Designing a nanobody against a helical Solibacillus protein

A tyrosine sits among leucines, a glycine and a lysine on the target's helices, forming a largely greasy patch with charged residues nearby. The target is a nucleotide modification associated domain-containing protein from Solibacillus, possibly a single domain of it, and the binder is a nanobody.

Target sequence: MQINPMRIQEQTDDLAQLLAKKNADYGNSFEEQFNEYGLTCVLIRLDDKLRRLKNLNKNEAQVNESIADTLQDIAGYAILASILTENENR

Starting nanobody: QVQLQESGGGLVQAGGSLRLSCAASAALSDDSMMGWYRQAPGKERAAAAAATSGGRTAAADSVKGRFTISRDNAKNTVYLQMNSLKPEDTAVYYCAAEDGTFFPVKYWGQGTQVTVSS

Predicted starting complex, target first:
Amino acid sequence: MQINPMRIQEQTDDLAQLLAKKNADYGNSFEEQFNEYGLTCVLIRLDDKLRRLKNLNKNEAQVNESIADTLQDIAGYAILASILTENENR
Amino acid sequence: QVQLQESGGGLVQAGGSLRLSCAASAALSDDSMMGWYRQAPGKERAAAAAATSGGRTAAADSVKGRFTISRDNAKNTVYLQMNSLKPEDTAVYYCAAEDGTFFPVKYWGQGTQVTVSS
């Protein structure tokens, strides 16, 4: 089966490296936005990504790479939002 | 390299209105976000309003209901309509753009001064 512990680990490691690189390159602008906009800074990005997924799903052109990239973006924003909301709950 | 050019700042009396514009020198990606930050005298720069390429918007609580952001993707331009201006809105307003996913503001404008007199 394609979904297994090794494949899950690979996907999460790839995402962790991407997020760490972006954070090191450009600092904390997402956190600055979260402080001013609250959860809305996440919601507006997720809304755009979900709309993009729906469009890709309806189109017959070969778009599997774009679907995978968009899903990774959604997971990345969810991780960042989880970090910021976890600190608020504590 | 993308350059951001602000216009529309100036001096206005409290209760008045201004409209800021910011044009990008080239198209940004589908993943881009354009918006406005402001830095008041003696304060840290803070996010004020933002718009995604898909047309979703956010605004800081201090400006909700008074500031409206809009974005024209065909012109690579973002606008900030500022109504019911208060002296505390006095700041340098910076256009900002993310051209990609996850955090960074990649491009900054030079800033435009908005001064609201009482």

Every structure and binding effect here is predicted by computer, not measured. Numbering runs sequentially along each chain rather than by an antibody scheme. Residues belong to the binder unless marked as the target's, and CDR1, CDR2 and CDR3 are its binding loops. Each variant is built on and compared with the incumbent, the best design so far.

Is binding worse or better with Asp31Pro/Thr57Ile/Phe102Val/Phe103Val? Asp31 in CDR1 pairs with target Lys49, and Thr57 in CDR2 grazes target Thr40 and Ile44. In CDR3, Phe102 lies against target Leu18, Leu19 and Tyr77, and Phe103 against target Phe30 and Leu80.

Prediction: Far worse, with no reliable binding arrangement. Shrinking both rings plausibly empties the greasy patch, though the mutations cannot be judged separately.

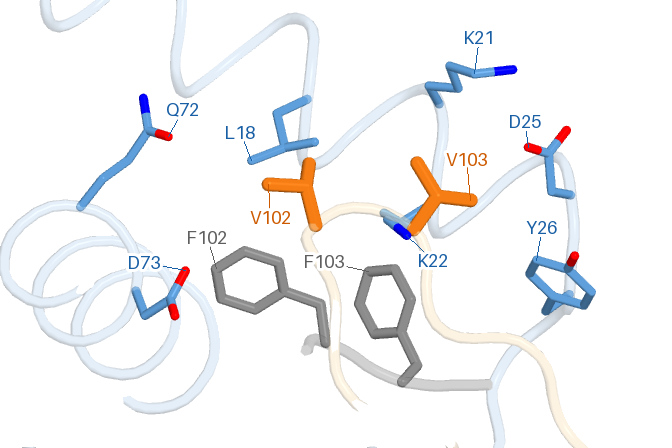
Phe102Val/Phe103Val laid onto the incumbent's pose near target Leu18, Lys22 and Tyr26, with old side chains gray, new ones orange and target residues blue. Dashes in these pictures mark polar contacts in a single prediction; the text goes by what most predictions agree on, which may be fewer bonds.

Is the Gly54Asn/Ala58Ile variant worth pursuing? In CDR2, the Gly54 backbone hydrogen-bonds to target Asp48, and Ala58 touches target Tyr37.

Prediction: No, it binds worse. Ile58 additionally reaches target Thr40, Cys41 and Ile44. Asn54 bonds to target Asp48 while Thr52 stops doing so, hinting at crowding.

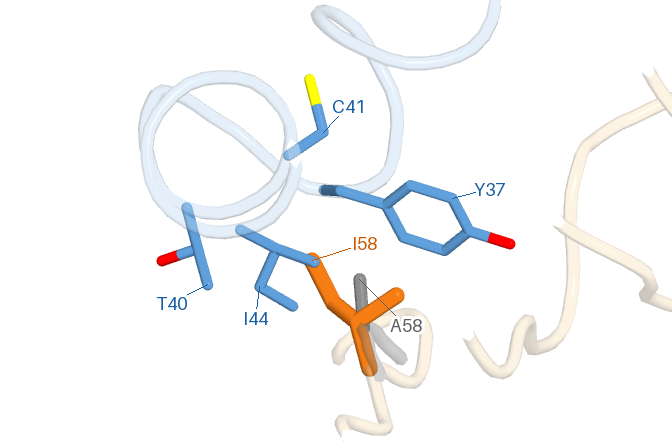
Ala58Ile with target Tyr37, Thr40, Cys41 and Ile44.

Is this binder improved by Met33Trp? Met33 in CDR1 rests on target Arg45.

Prediction: It appears not; binding worsens. Tryptophan also reaches target Gln33, which loses its hydrogen bond with Glu98. The rigid ring may intrude where flexible methionine fits.

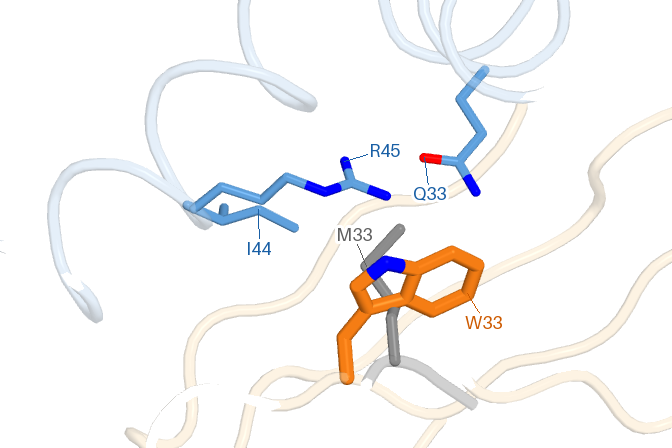
Met33Trp with target Gln33, Ile44 and Arg45.

Is binding worse or better with Arg56Thr/Phe102Trp? Arg56 in CDR2 lies on target Ile44 and forms a salt bridge with target Asp47. Phe102 nestles against target Gly76 and Tyr77.

Prediction: Far worse, and the model cannot place the binder confidently. Phenylalanine's niche may be shape-selective, but either mutation could contribute.

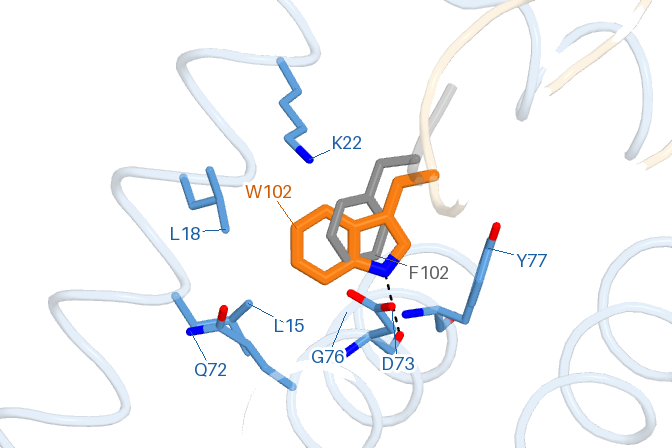
Phe102Trp with target Leu18, Lys22, Gly76 and Tyr77.

Is the Glu98Asn variant worth pursuing? Glu98 in CDR3 pairs with target Arg45 and hydrogen-bonds to target Gln33.

Prediction: No, it binds worse. Asparagine only brushes target Arg45, and CDR3 loses contacts with target Tyr26 and Ser29. Glutamate's charge and reach probably help position the loop.

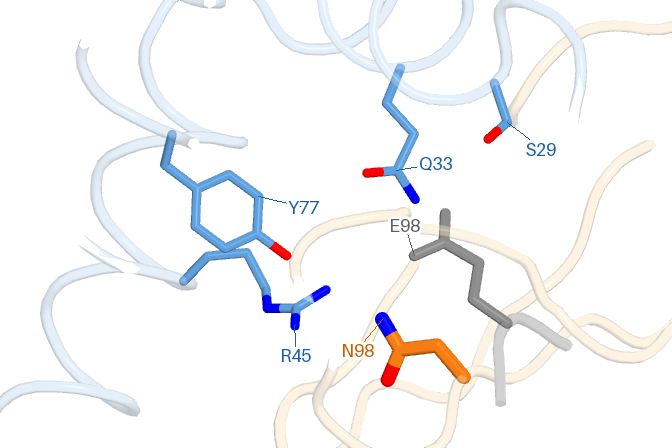
Glu98Asn with target Ser29, Gln33, Arg45 and Tyr77.

Is this binder improved by Asp31Glu/Glu98Ser? Asp31 pairs with target Lys49, close to the like-charged target Asp73, while Glu98 holds target Arg45.

Prediction: It appears not; binding worsens sharply, and no dependable pose emerges. Losing the acid at 98 is again a likely factor, though the longer residue at 31 may add to it.

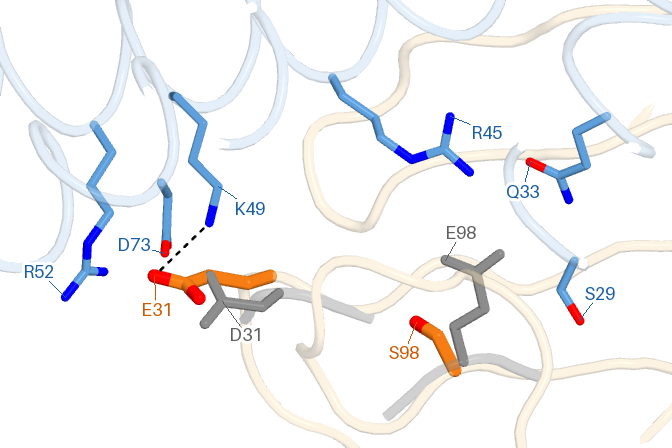
Asp31Glu/Glu98Ser with target Arg45, Lys49, Arg52 and Asp73.

Is binding worse or better with Arg56Met? Arg56 leans on target Ile44 and pairs with target Asp47.

Prediction: Neither; essentially unchanged, so the incumbent stays. Methionine touches both residues without a salt bridge, suggesting that the charge adds little.

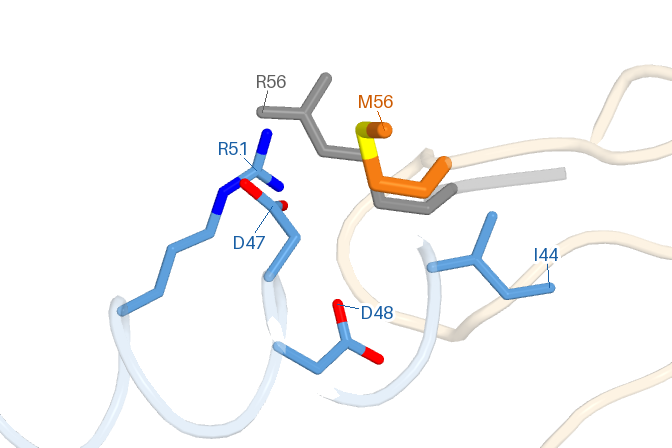
Arg56Met with target Ile44, Asp47, Asp48 and Arg51.

Is the Gly54Asn variant worth pursuing on its own? Gly54 meets target Asp48 through its backbone.

Prediction: No, it binds worse. Asparagine presses against target Asp48 and Arg51, bonding to the former, and Thr52 again loses its bond. Space here seems limited, and the earlier setback need not be blamed on Ile58.

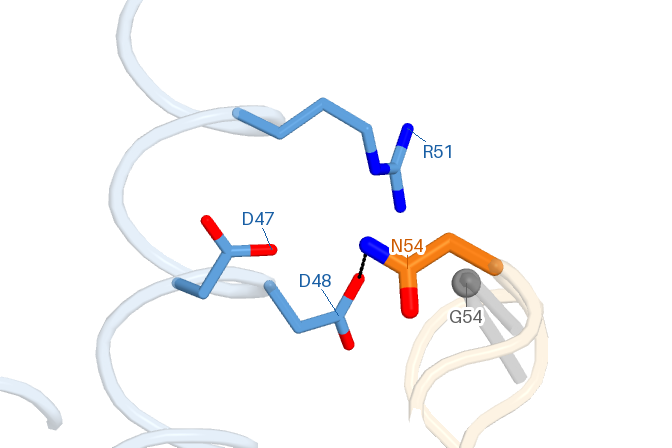
Gly54Asn with target Asp47, Asp48 and Arg51.

Is this binder improved by Asp31Gln? Asp31 sits between attraction to target Lys49 and repulsion from target Asp73.

Prediction: It appears not; little changes. Glutamine bonds to the backbone of target Asp48 and lies against target Lys49 and Arg52, perhaps offsetting the lost salt bridge. Thr52 loses its bond here too, so that loss alone need not be costly.

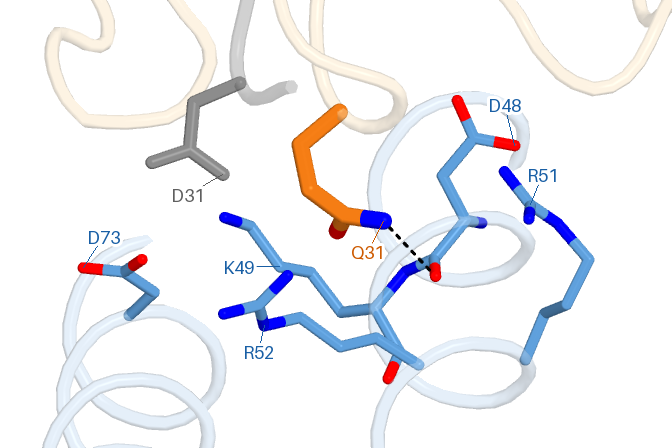
Asp31Gln with target Asp48, Lys49, Arg52 and Asp73.

Is binding worse or better with Thr52Ser/Gly55Leu/Arg56Tyr/Pro104Val? In CDR2, Thr52 touches target Ile44 and Asp48, Gly55 has no lasting contact, and Arg56 pairs with target Asp47. Pro104 in CDR3 rests on target Tyr26.

Prediction: Worse. Ser52 hardly reaches the target, Leu55 finds no partner, Tyr56 extends to target Leu43, and Val104 stays on target Tyr26. Looser packing at 52 is one possible cause among several.

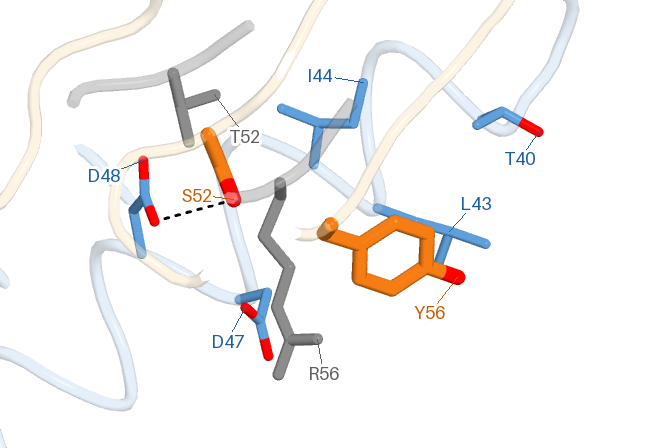
Arg56Tyr and Thr52Ser with target Leu43, Ile44, Asp47 and Asp48.

Is the Lys106Arg variant worth pursuing? Lys106 in CDR3 makes no consistent contact with the target.

Prediction: Yes, it binds better and becomes the incumbent. Arginine forms a salt bridge with target Glu36, and the binder's framework Tyr37 switches its hydrogen bond from target Gln33 to that glutamate. Arginine's broad charged tip may reach where lysine's does not.

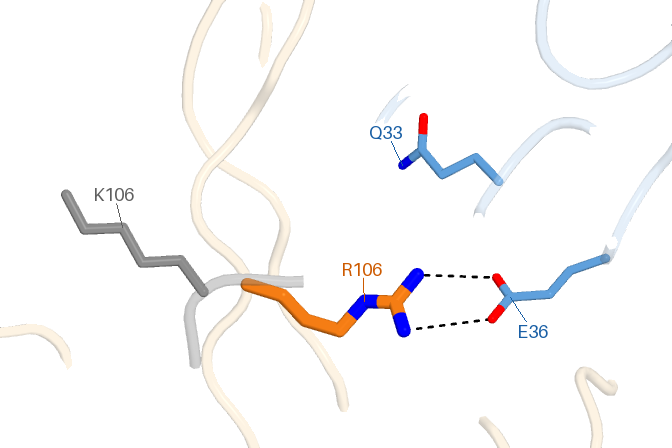
Lys106Arg with target Gln33 and Glu36, the earlier binder laid onto the variant's pose.

Is this binder improved by Arg56Glu? Arg56 now lies on target Ile44 and Asp47, near the like-charged target Arg51.

Prediction: It appears not; binding is about the same. Glutamate pairs with target Arg51 but approaches target Asp47 and Asp48. With both charges nearby, attraction and repulsion probably balance.

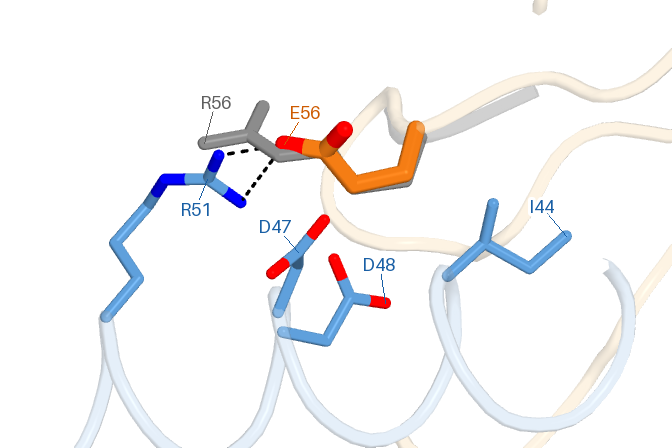
Arg56Glu with target Ile44, Asp47, Asp48 and Arg51.

Is binding worse or better with Thr101Arg/Pro104Phe? In CDR3, Thr101 touches target Tyr77, and Pro104 rests on target Ser29, with a backbone hydrogen bond to it.

Prediction: Better, and both mutations carry forward. Arg101 pairs with target Asp69 and Asp73 and bonds to target Gln72. The pose shifts: Phe104 settles against target Asn23, Phe30 and Leu80, while Phe103 takes over the niche Phe102 held. The new charge pairing, the new ring or both could explain the gain.

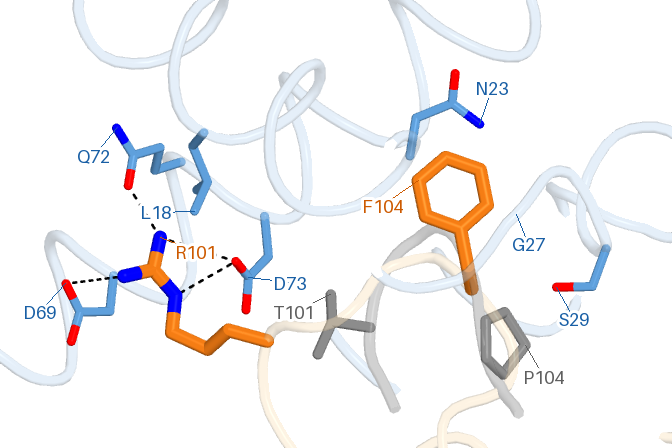
Pro104Phe and Thr101Arg with target Asn23, Ser29, Asp69, Gln72 and Asp73.

Is the Gly54Asp variant worth pursuing? The Gly54 backbone still bonds to target Asp48.

Prediction: No, it binds worse. Aspartate brings its negative charge beside target Asp48, and the backbone bond from Ser53 to that residue disappears. Repulsion probably compounds the crowding suspected with asparagine.

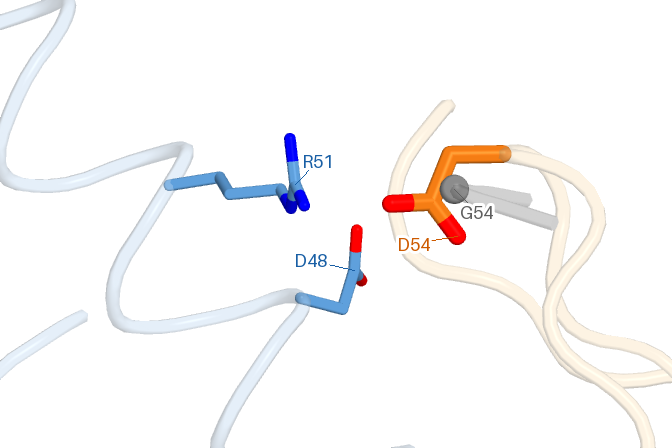
Gly54Asp with target Asp48 and Arg51.

Is this binder improved by Phe103Asn/Phe104Tyr? Phe103 covers target Leu18, Leu19, Gly76 and Tyr77, while Phe104 touches target Phe30 and Leu80.

Prediction: It appears not; binding worsens. Asn103 retains only target Tyr77, and Tyr104 lies against target Lys22 and Tyr26 instead. Both are more polar and abandon greasy contacts, so either could be responsible.

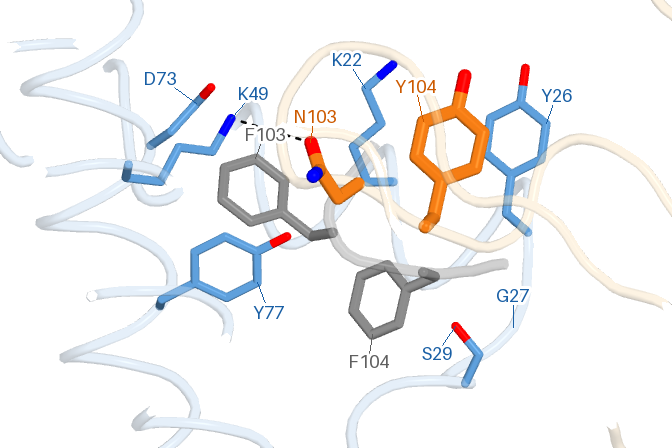
Phe103Asn/Phe104Tyr with target Lys22, Tyr26, Asp73 and Tyr77.

Is binding worse or better with Arg56Asn/Arg101Ser? Arg56 pairs with target Asp47, and Arg101 with target Asp69 and Asp73.

Prediction: Neither; about the same, and the incumbent keeps both arginines. Asn56 hydrogen-bonds to target Asp47, and Ser101 to target Asp73. These salt bridges seem replaceable, which points indirectly to Phe104 as the source of the earlier gain.

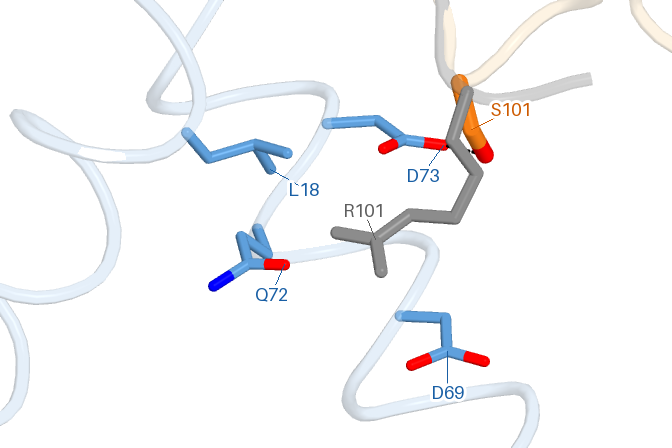
Arg101Ser with target Asp69, Gln72 and Asp73.

Is the Gly54Ser/Ala58Val/Phe102Gly/Val105Tyr variant worth pursuing? Gly54 bonds to target Asp48, and Ala58 touches target Tyr37. In CDR3, Phe102 now rests on target Lys22 and Tyr26, and Val105 on target Ser29.

Prediction: Yes, it binds better, and all the mutations are kept. Ser54, smaller than asparagine and uncharged, bonds to target Asp48. Val58 adds packing on target Thr40 and Ile44, Tyr105 touches and bonds to target Gln33, and the Gly102 backbone bonds to target Lys22. The ring at 102 is probably expendable now that Phe103 fills its former niche, but no single mutation can be credited.

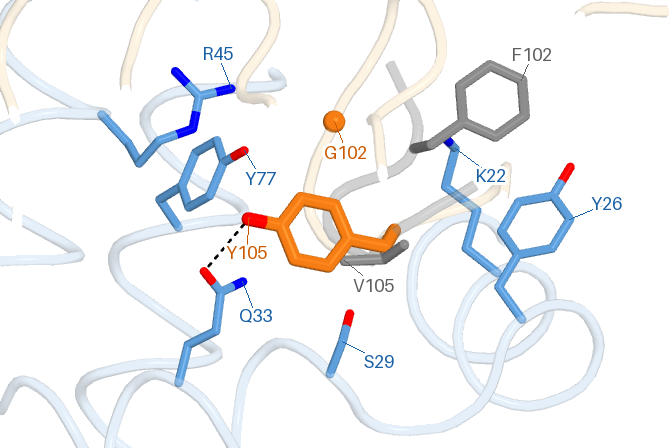
Val105Tyr and Phe102Gly with target Lys22, Tyr26, Ser29 and Gln33.

The best design overall carries Gly54Ser/Ala58Val/Thr101Arg/Phe102Gly/Pro104Phe/Val105Tyr/Lys106Arg. It is predicted to bind far better than the starting nanobody, with a confidently modelled interface.

Final sequence: QVQLQESGGGLVQAGGSLRLSCAASAALSDDSMMGWYRQAPGKERAAAAAATSSGRTVAADSVKGRFTISRDNAKNTVYLQMNSLKPEDTAVYYCAAEDGRGFFYRYWGQGTQVTVSS

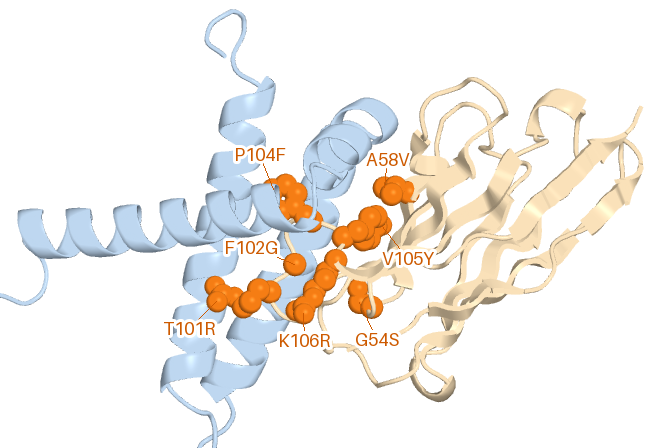
The whole final complex, with the target pale blue, the binder pale orange and side chains that differ from the start as orange spheres.

The predictions favor a pair of CDR3 phenylalanines, here 103 and 104, covering the patch formed by target Leu19, Phe30, Gly76, Tyr77 and Leu80. Which positions supply the rings can change with the pose, but variants that shrink, enlarge or polarize them fare worse, albeit always with more than one mutation. Glutamate at 98 is favored opposite target Arg45, as is flexible methionine at 33. Arginine is preferred to lysine at 106, although its final partner is target Tyr26 rather than Glu36, so the original salt bridge may not be the whole reason.

Around these anchors, the best model has Thr52 and a small neutral residue at 54 facing target Asp48, valine at 58 against target Tyr37 and Ile44, and tyrosine at 105 against target Gln33. Charge appears optional at 31, 56 and 101. The predictions argue against tryptophan at 33, asparagine or aspartate at 54, removing the acid at 98, and any change that leaves the greasy patch uncovered.